# Mutating a Nanobody Against an Archangium Protein

The target was a cytoplasmic protein from the bacterium Archangium; the chain shown may be only one domain of it. The binder was a nanobody of 114 residues, numbered sequentially along the chain.

Target sequence: MFRRVRLNRMLGLGVVALAGLLTACGGELPQGGTAELASSAAALEAETARPKAMIVYSPKGKVSDDGFVNLGAPENLGGEVLEGNPQIFARIDYARGPVAAGLFKATKGKIRIHFPFTEHATILEGEVTLTDEAGNTHKYKAGDSYFIRQGQVILWEVKGKEVIKSFFNTVEAP

Starting nanobody: QVQLVESGGGLVQAGGSLRLSCAASGSLDDFFLVGWYRQAPGKQRELVAAITLLRVLNYADSVKGRFTLSRDNAKNTVYLQMNSLKPEDTAVYYCNVLGKEEYWGQGTQVTVSS

In the starting model, all three binding loops of the nanobody met the target. In CDR1, Asp29 formed a backbone-to-backbone hydrogen bond with target Gly97, Asp30 a salt bridge with target Arg96, and Phe32 lay on target Ile92, Ala100 and Phe117. Leu33 met target Leu77, and framework Leu47 met target Asn76. In CDR2, Leu53 rested on target Pro98. In CDR3, Leu98 covered target Val69 and Ile92, while Glu102 also lay on Val69.

No laboratory measurement was made: the structures were computed, and each effect was called from a structure prediction model's own rating of the interface. Whether any of these designs truly binds is unknown. Each mutant was built on the template, meaning the best design so far.

## 1. Arginine 55 to valine

The first template was the starting design. Its Arg55, in CDR2, only grazed target Glu172 and Pro174.

Arginine 55 to valine in the binder was predicted to raise affinity for the target, and the mutant became the new template. The binder shifted slightly, and Val55 now rested on target Val171. A plausible reason is that a small nonpolar side chain suits a valine neighbor better than a long charged one.

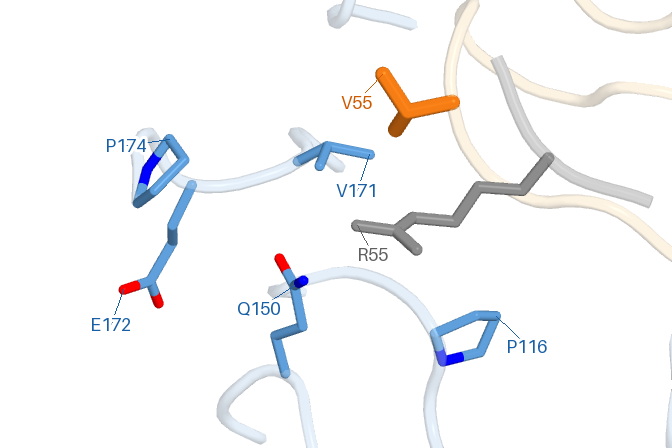
Arginine 55 to valine near target Val171, Glu172 and Pro174, with the old side chain in gray, the new one in orange and the target's residues in blue. Throughout, dashed lines are the polar contacts of just the one model drawn; the description keeps to bonds found in a majority of the models.

## 2. Phenylalanine 31 to alanine

Phe31, in CDR1, made only marginal contact with target Ala95.

The mutation was predicted to leave the binder's hold on the target looser than the template's, so Val55 alone was carried forward. Ala31 still grazed Ala95, and the binder's Asn58 side chain even gained a hydrogen bond to the backbone of target Asn76. The listed contacts do not explain the loss; the missing aromatic bulk may have mattered.

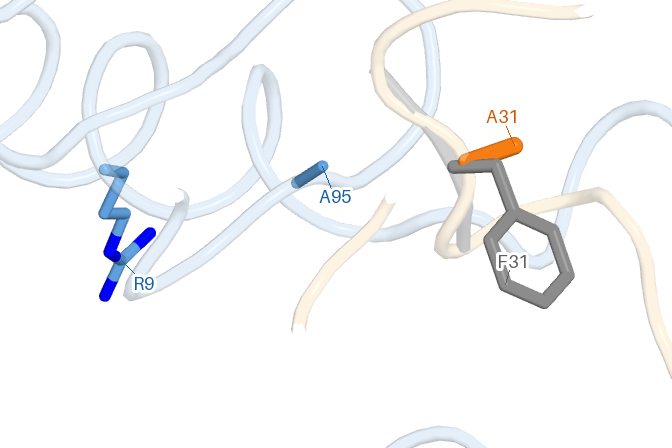
Phenylalanine 31 to alanine, with target Arg9 and Ala95.

## 3. Phenylalanine 32 to aspartate

Phe32, the next CDR1 residue, lay on target Ile92 and Ala100 in the template.

After this mutation, the model predicted a large loss in affinity relative to the template, which was kept. The mutant could not be placed reliably on the target, so no new contacts can be read. The likely reason is that a negative charge is a poor substitute for an aromatic ring against nonpolar neighbors.

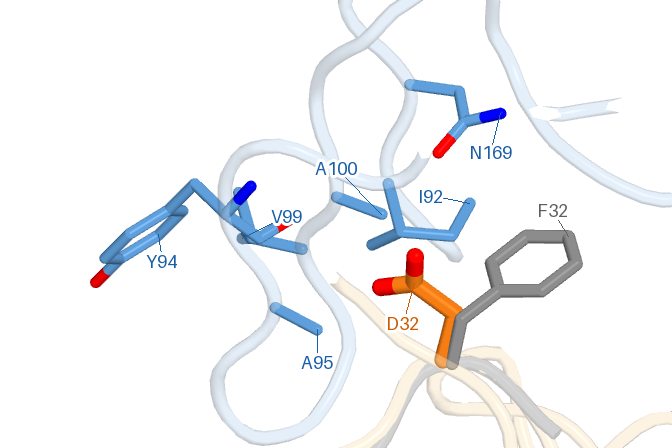
Phenylalanine 32 to aspartate, laid onto the template's pose, near target Ile92, Ala95 and Ala100.

## 4. Valine 56 to tryptophan and lysine 100 to glutamate

Val56, in CDR2, rested on target Pro116. Lys100, in CDR3, skimmed target Ile92 and Asp93.

Together, these mutations were expected to leave affinity for the target about where it was, and the template did not change. Trp56 kept Pro116 and added target Leu77 and Gly78. Glu100 lay on target Asp93 and Tyr94 and formed a salt bridge with target Arg96. Glutamate's negative charge suits arginine but not Asp93, which may be why the new contacts brought no predicted gain.

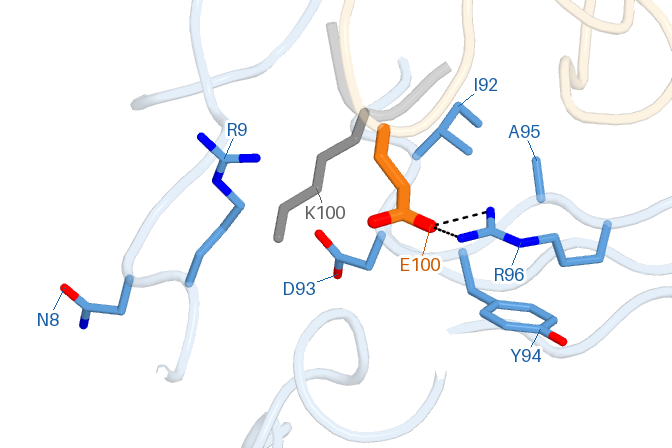
Lysine 100 to glutamate, near target Asp93, Tyr94 and Arg96.

## 5. Phenylalanine 32 to tyrosine and glutamate 102 to aspartate

Phe32 still covered target Ile92 and Ala100, and Glu102, in CDR3, lay on target Val69.

The pair was predicted to leave the binder's hold on the target much looser than the template's, and neither mutation was kept. Again the model gave no dependable placement, so the contacts cannot show which change did the harm. Tyrosine keeps the ring but adds a polar hydroxyl, and aspartate keeps the charge on a shorter side chain; either could have contributed.

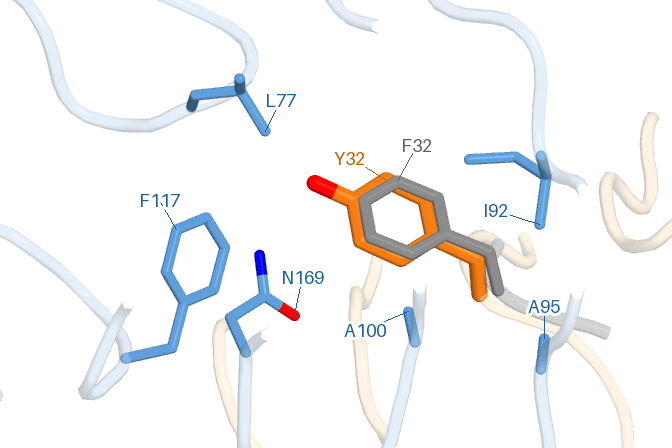
Phenylalanine 32 to tyrosine, near target Ile92, Ala100 and Phe117.

## 6. Threonine 52 to methionine and glutamate 101 to methionine

Thr52, in CDR2, just reached target Leu77. Glu101, in CDR3, brushed target Arg4, Val5 and Leu7.

After these mutations, the model predicted a gain in affinity over the template, and both were carried forward with Val55. Met52 now lay firmly on Leu77, while Met101 kept no lasting contact. The Asn58 side chain also gained a hydrogen bond to the backbone of target Asn76. Methionine's longer nonpolar side chain probably suits Leu77, though the two mutations were not separated.

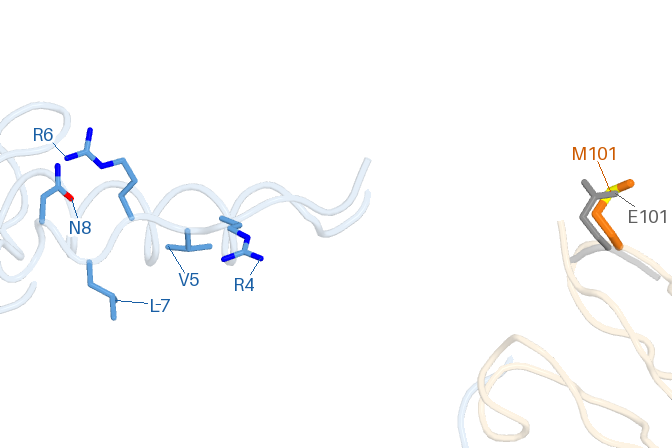
Glutamate 101 to methionine, near target Arg4, Val5 and Leu7.

## 7. Leucine 54 to methionine and glutamate 102 to valine

Leu54, in CDR2, lay on target Gly97, and Glu102 on target Val69.

This double mutant was expected to have lower affinity for the target, and the template stood. Both new residues kept their predecessors' contacts, although the binder shifted. The contacts therefore do not explain the result, nor do they show which mutation was responsible.

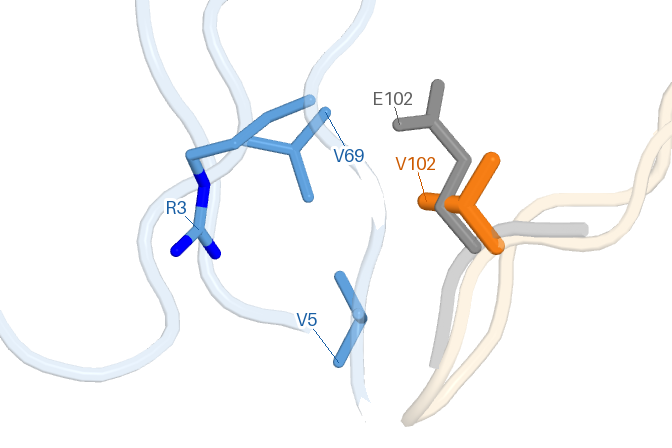
Glutamate 102 to valine, near target Val5 and Val69.

## 8. Leucine 53 to isoleucine and glycine 99 to leucine

Leu53, in CDR2, now spanned target Pro98, Val99, Ala100, Phe117 and Val171. Gly99, in CDR3, touched target Ile92 only lightly.

The mutant's hold on the target was predicted to be far looser than the template's, and neither mutation was kept. No trustworthy pose emerged. Leucine is much larger than glycine and may have crowded the loop, but isoleucine 53 could equally have been at fault.

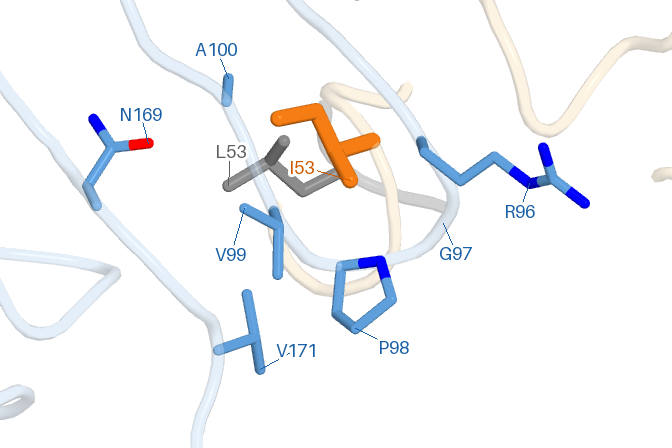
Leucine 53 to isoleucine, laid onto the template's pose, near target Pro98, Val99 and Val171.

## 9. Phenylalanine 32 to glutamate and lysine 100 to leucine

Phe32 lay on target Ile92 and Ala100, and Lys100 now lay on target Asp93.

After both mutations, a large loss in affinity relative to the template was predicted, and the template remained. Glu32 and Leu100 each kept the old contacts, but the binder shifted and Glu102 came away from target Val69. A charge set against Ile92 and Ala100 may again have been costly; the effect of leucine 100 cannot be separated.

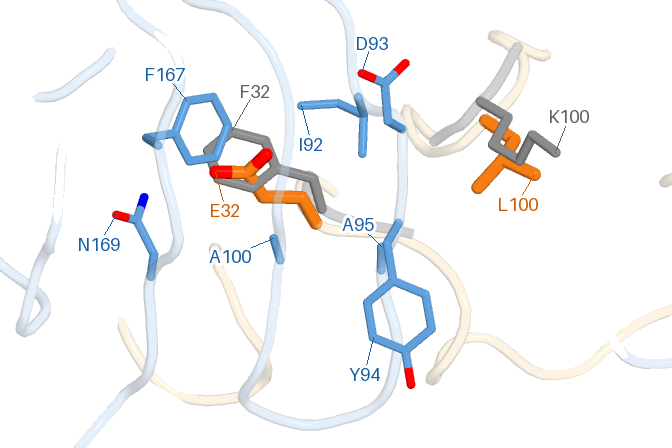
Phenylalanine 32 to glutamate and lysine 100 to leucine, near target Ile92, Asp93 and Ala100.

## 10. Phenylalanine 31 to arginine and valine 55 to arginine

Phe31 grazed target Ala95, and Val55 rested on target Val171. The second mutation restored the starting residue at position 55.

Together, the two arginines were expected to lower affinity for the target sharply, and the template was retained. The binder took up a different pose. Arg31 lay on target Ile92, while Arg55 met Pro98 and Val171 and hydrogen-bonded to Pro98's backbone and to Asn169. These added contacts did not rescue the prediction, perhaps because two charges were placed among largely nonpolar neighbors.

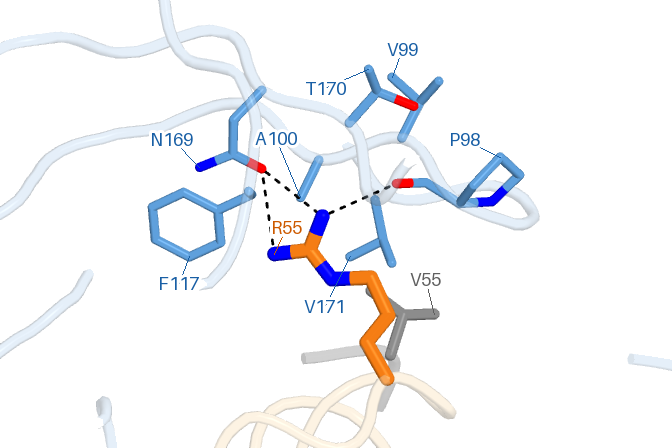
Valine 55 to arginine, with the old binder laid onto the new pose, near target Pro98, Asn169 and Val171.

## 11. Glycine 99 to leucine and lysine 100 to asparagine

Gly99 lightly touched target Ile92, and its neighbor Lys100 lay on target Asp93.

The pair was predicted to leave the binder's hold on the target far looser than the template's, so neither was adopted. The pose changed. Leu99 still only skimmed Ile92, and Asn100 gave up Asp93 for faint contact with target Gly67 and Ile92. Asparagine lacks lysine's positive charge, which may have weakened the link to Asp93, but leucine 99 remains an equal suspect.

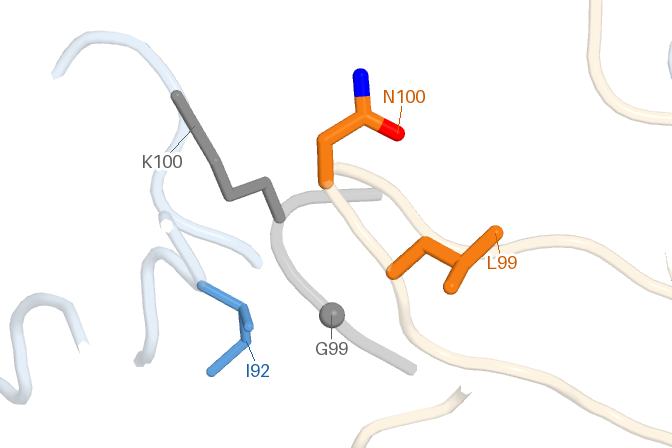
Lysine 100 to asparagine and glycine 99 to leucine, with the old binder laid onto the new pose, near target Ile92.

## 12. Phenylalanine 31 to tyrosine and leucine 53 to valine

Phe31 made slight contact with target Ala95, while Leu53 covered target Pro98, Val99, Ala100, Phe117 and Val171.

After these mutations, the model predicted a loss in affinity relative to the template, which was kept. Tyr31 touched Ala95 no more than before, and Val53 held only Pro98 and Val171. New contacts with target Gly97 and Pro116 arose elsewhere, but Met52 left Leu77, Leu54 left Gly97 and Val55 left Val171. Valine's smaller size probably accounts for the reduced reach at position 53, though tyrosine 31 may also have played a part.

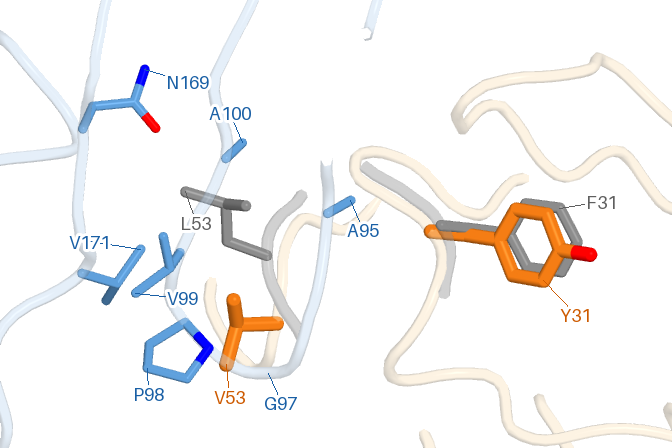
Leucine 53 to valine and phenylalanine 31 to tyrosine, near target Ala95, Pro98, Val99 and Val171.

## 13. Phenylalanine 32 to valine

Phe32 lay on target Ile92 and Ala100, as before.

This single mutation was expected to lower affinity for the target, and phenylalanine stayed. Val32 still met both residues, but the binder shifted and Met52 lost target Leu77. Valine is nonpolar yet smaller and not aromatic, so it probably filled the site less well.

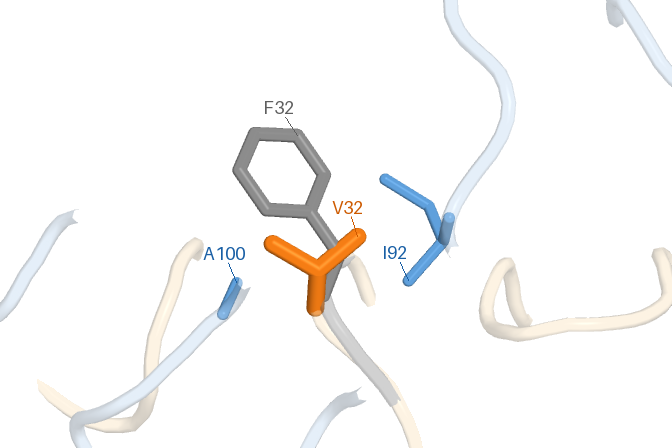
Phenylalanine 32 to valine, with the old binder laid onto the new pose, near target Ile92 and Ala100.

## 14. Phenylalanine 31 to isoleucine and glycine 99 to glutamine

Phe31 barely reached target Ala95, and Gly99 had equally light contact with target Ile92.

The double mutant's hold on the target was predicted to be much looser than the template's, and the template stood. Both new residues kept the same faint contacts, while Leu53 lost target Val99. That one lost contact hardly accounts for so large an effect, and the two mutations cannot be told apart.

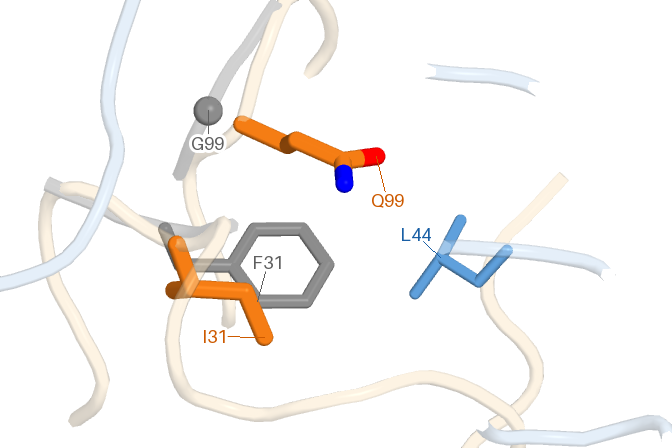
Glycine 99 to glutamine and phenylalanine 31 to isoleucine, with the old binder laid onto the new pose, near target Leu44.

## 15. Lysine 100 to proline and glutamate 102 to proline

Lys100 lay on target Asp93, and Glu102 on target Val69.

After the two proline mutations, the predicted loss in affinity relative to the template was large, and neither was kept. Pro100 only skimmed Ile92 and Asp93, Pro102 held nothing steadily, and Leu53 lost Val99. Proline's shorter side chain probably reached the target less well, though the pair leaves each share unknown.

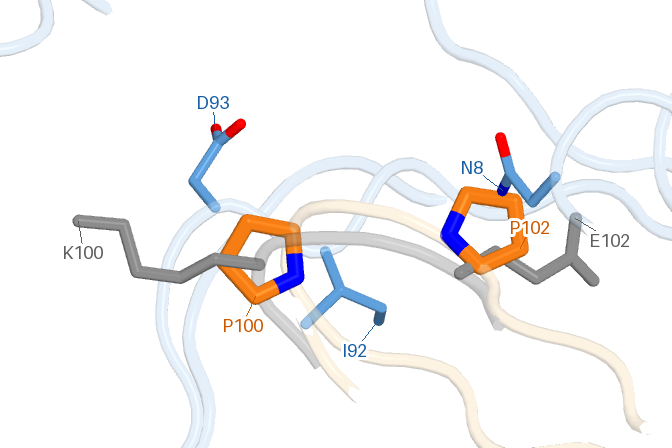
Lysine 100 to proline and glutamate 102 to proline, with the old binder laid onto the new pose, near target Ile92 and Asp93.

## 16. Valine 34 to isoleucine and lysine 100 to valine

Val34, in CDR1, had no steady contact with the target. Lys100 lay on target Asp93.

Together, the mutations were expected to raise affinity for the target, and both entered the template alongside Met52, Val55 and Met101. Ile34 still made no steady contact, and Val100 stayed on Asp93. As the binder shifted, Leu33 gained target Leu77 while Met52 lost it. These contacts do not reveal the source of the predicted gain, or how the two mutations shared it.

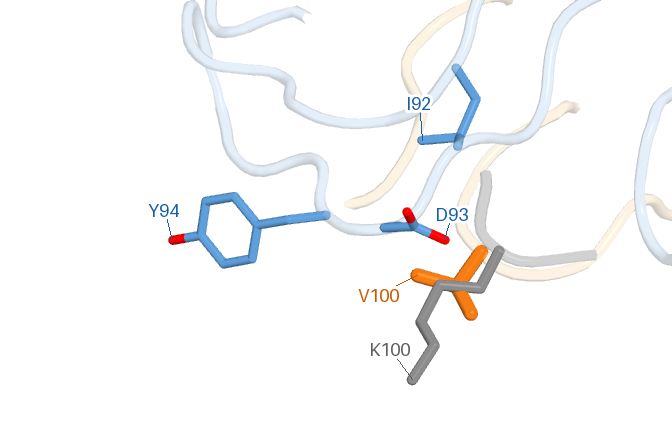
Lysine 100 to valine, near target Ile92, Asp93 and Tyr94.

## 17. Leucine 53 to tryptophan and valine 56 to methionine

Leu53 lay on target Pro98, Val99, Phe117 and Val171, and Val56 on target Pro116.

The pair was predicted to leave the binder's hold on the target far looser than the template's, and neither was adopted. Trp53 met Ala100, Phe117, Asn169 and Val171 but lost Pro98 and Val99; Met56 kept Pro116. Elsewhere, Leu54 gained Pro98, while Phe32 lost Ala100, Leu33 lost Leu77 and Met52 lost Phe117. Tryptophan's bulk may have disturbed its neighbors, though methionine 56 was not tested apart from it.

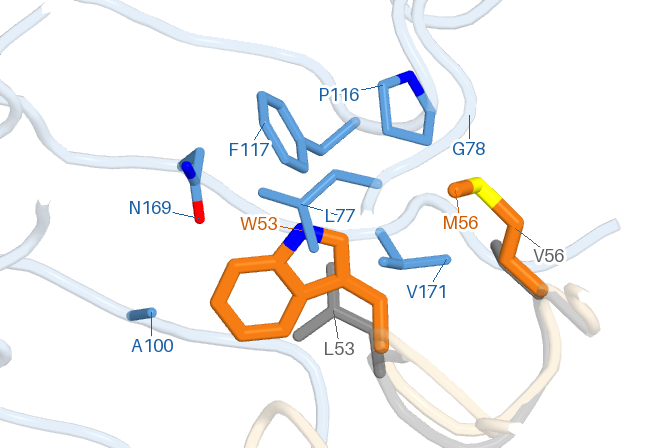
Leucine 53 to tryptophan and valine 56 to methionine, with the old binder laid onto the new pose, near target Pro116, Phe117 and Val171.

## The best design

The best predicted design was the template from mutant 16, with Ile34, Met52, Val55, Val100 and Met101. Its predicted affinity was far better than that of the starting nanobody, and its modelled interface was confident.

Final nanobody: QVQLVESGGGLVQAGGSLRLSCAASGSLDDFFLIGWYRQAPGKQRELVAAIMLLVVLNYADSVKGRFTLSRDNAKNTVYLQMNSLKPEDTAVYYCNVLGVMEYWGQGTQVTVSS

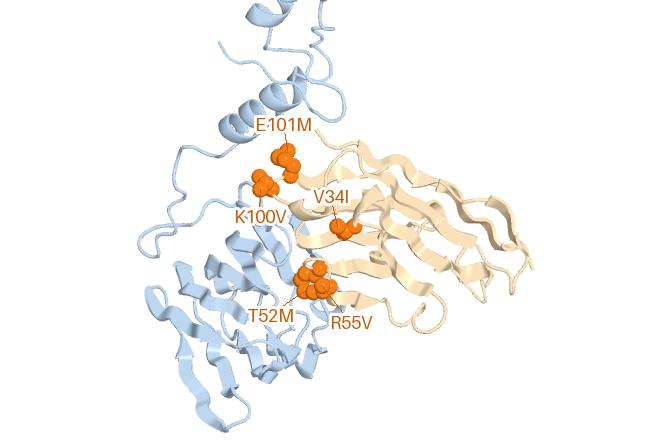
The whole final complex, with the target in pale blue, the binder in pale orange and the side chains that differ from the start as orange spheres.

## What this target wants from a binder

The predictions favor a mostly nonpolar binding face. Phenylalanine at position 32, against target Ile92 and Ala100, had the clearest support: aspartate and valine each weakened the prediction alone, and tyrosine and glutamate did so in pairs. Phenylalanine 31 also looked worth keeping, although only its change to alanine was tested singly.

In CDR2, leucine 53 suited the surface formed by target Pro98, Val99, Phe117 and Val171. Isoleucine, valine and tryptophan all appeared in weaker mutants, but always with a second mutation. Valine 55 was favored over arginine against target Val171, most clearly in the first mutant. Methionine 52 arrived with a predicted gain it shared with methionine 101. Asparagine 58 was never mutated, but in the final model its side chain hydrogen-bonded to the backbone of target Glu75 and Asn76, so a polar residue there seems sensible.

In CDR3, the predictions favor keeping glycine 99 and glutamate 102, since every mutant that changed either one fared worse, though never through that change alone. Position 100, beside target Asp93, was less settled: valine shared in a gain and glutamate in parity, while leucine, asparagine and proline appeared only in much weaker pairs. Leucine 98, on target Val69 and Ile92, was never tested, but its contacts argue for leaving it in place.

Above all, the predictions advise against placing charge at position 32, and they give reason for caution about altering the size of leucine 53. They also show that added contacts alone do not ensure a better predicted binder.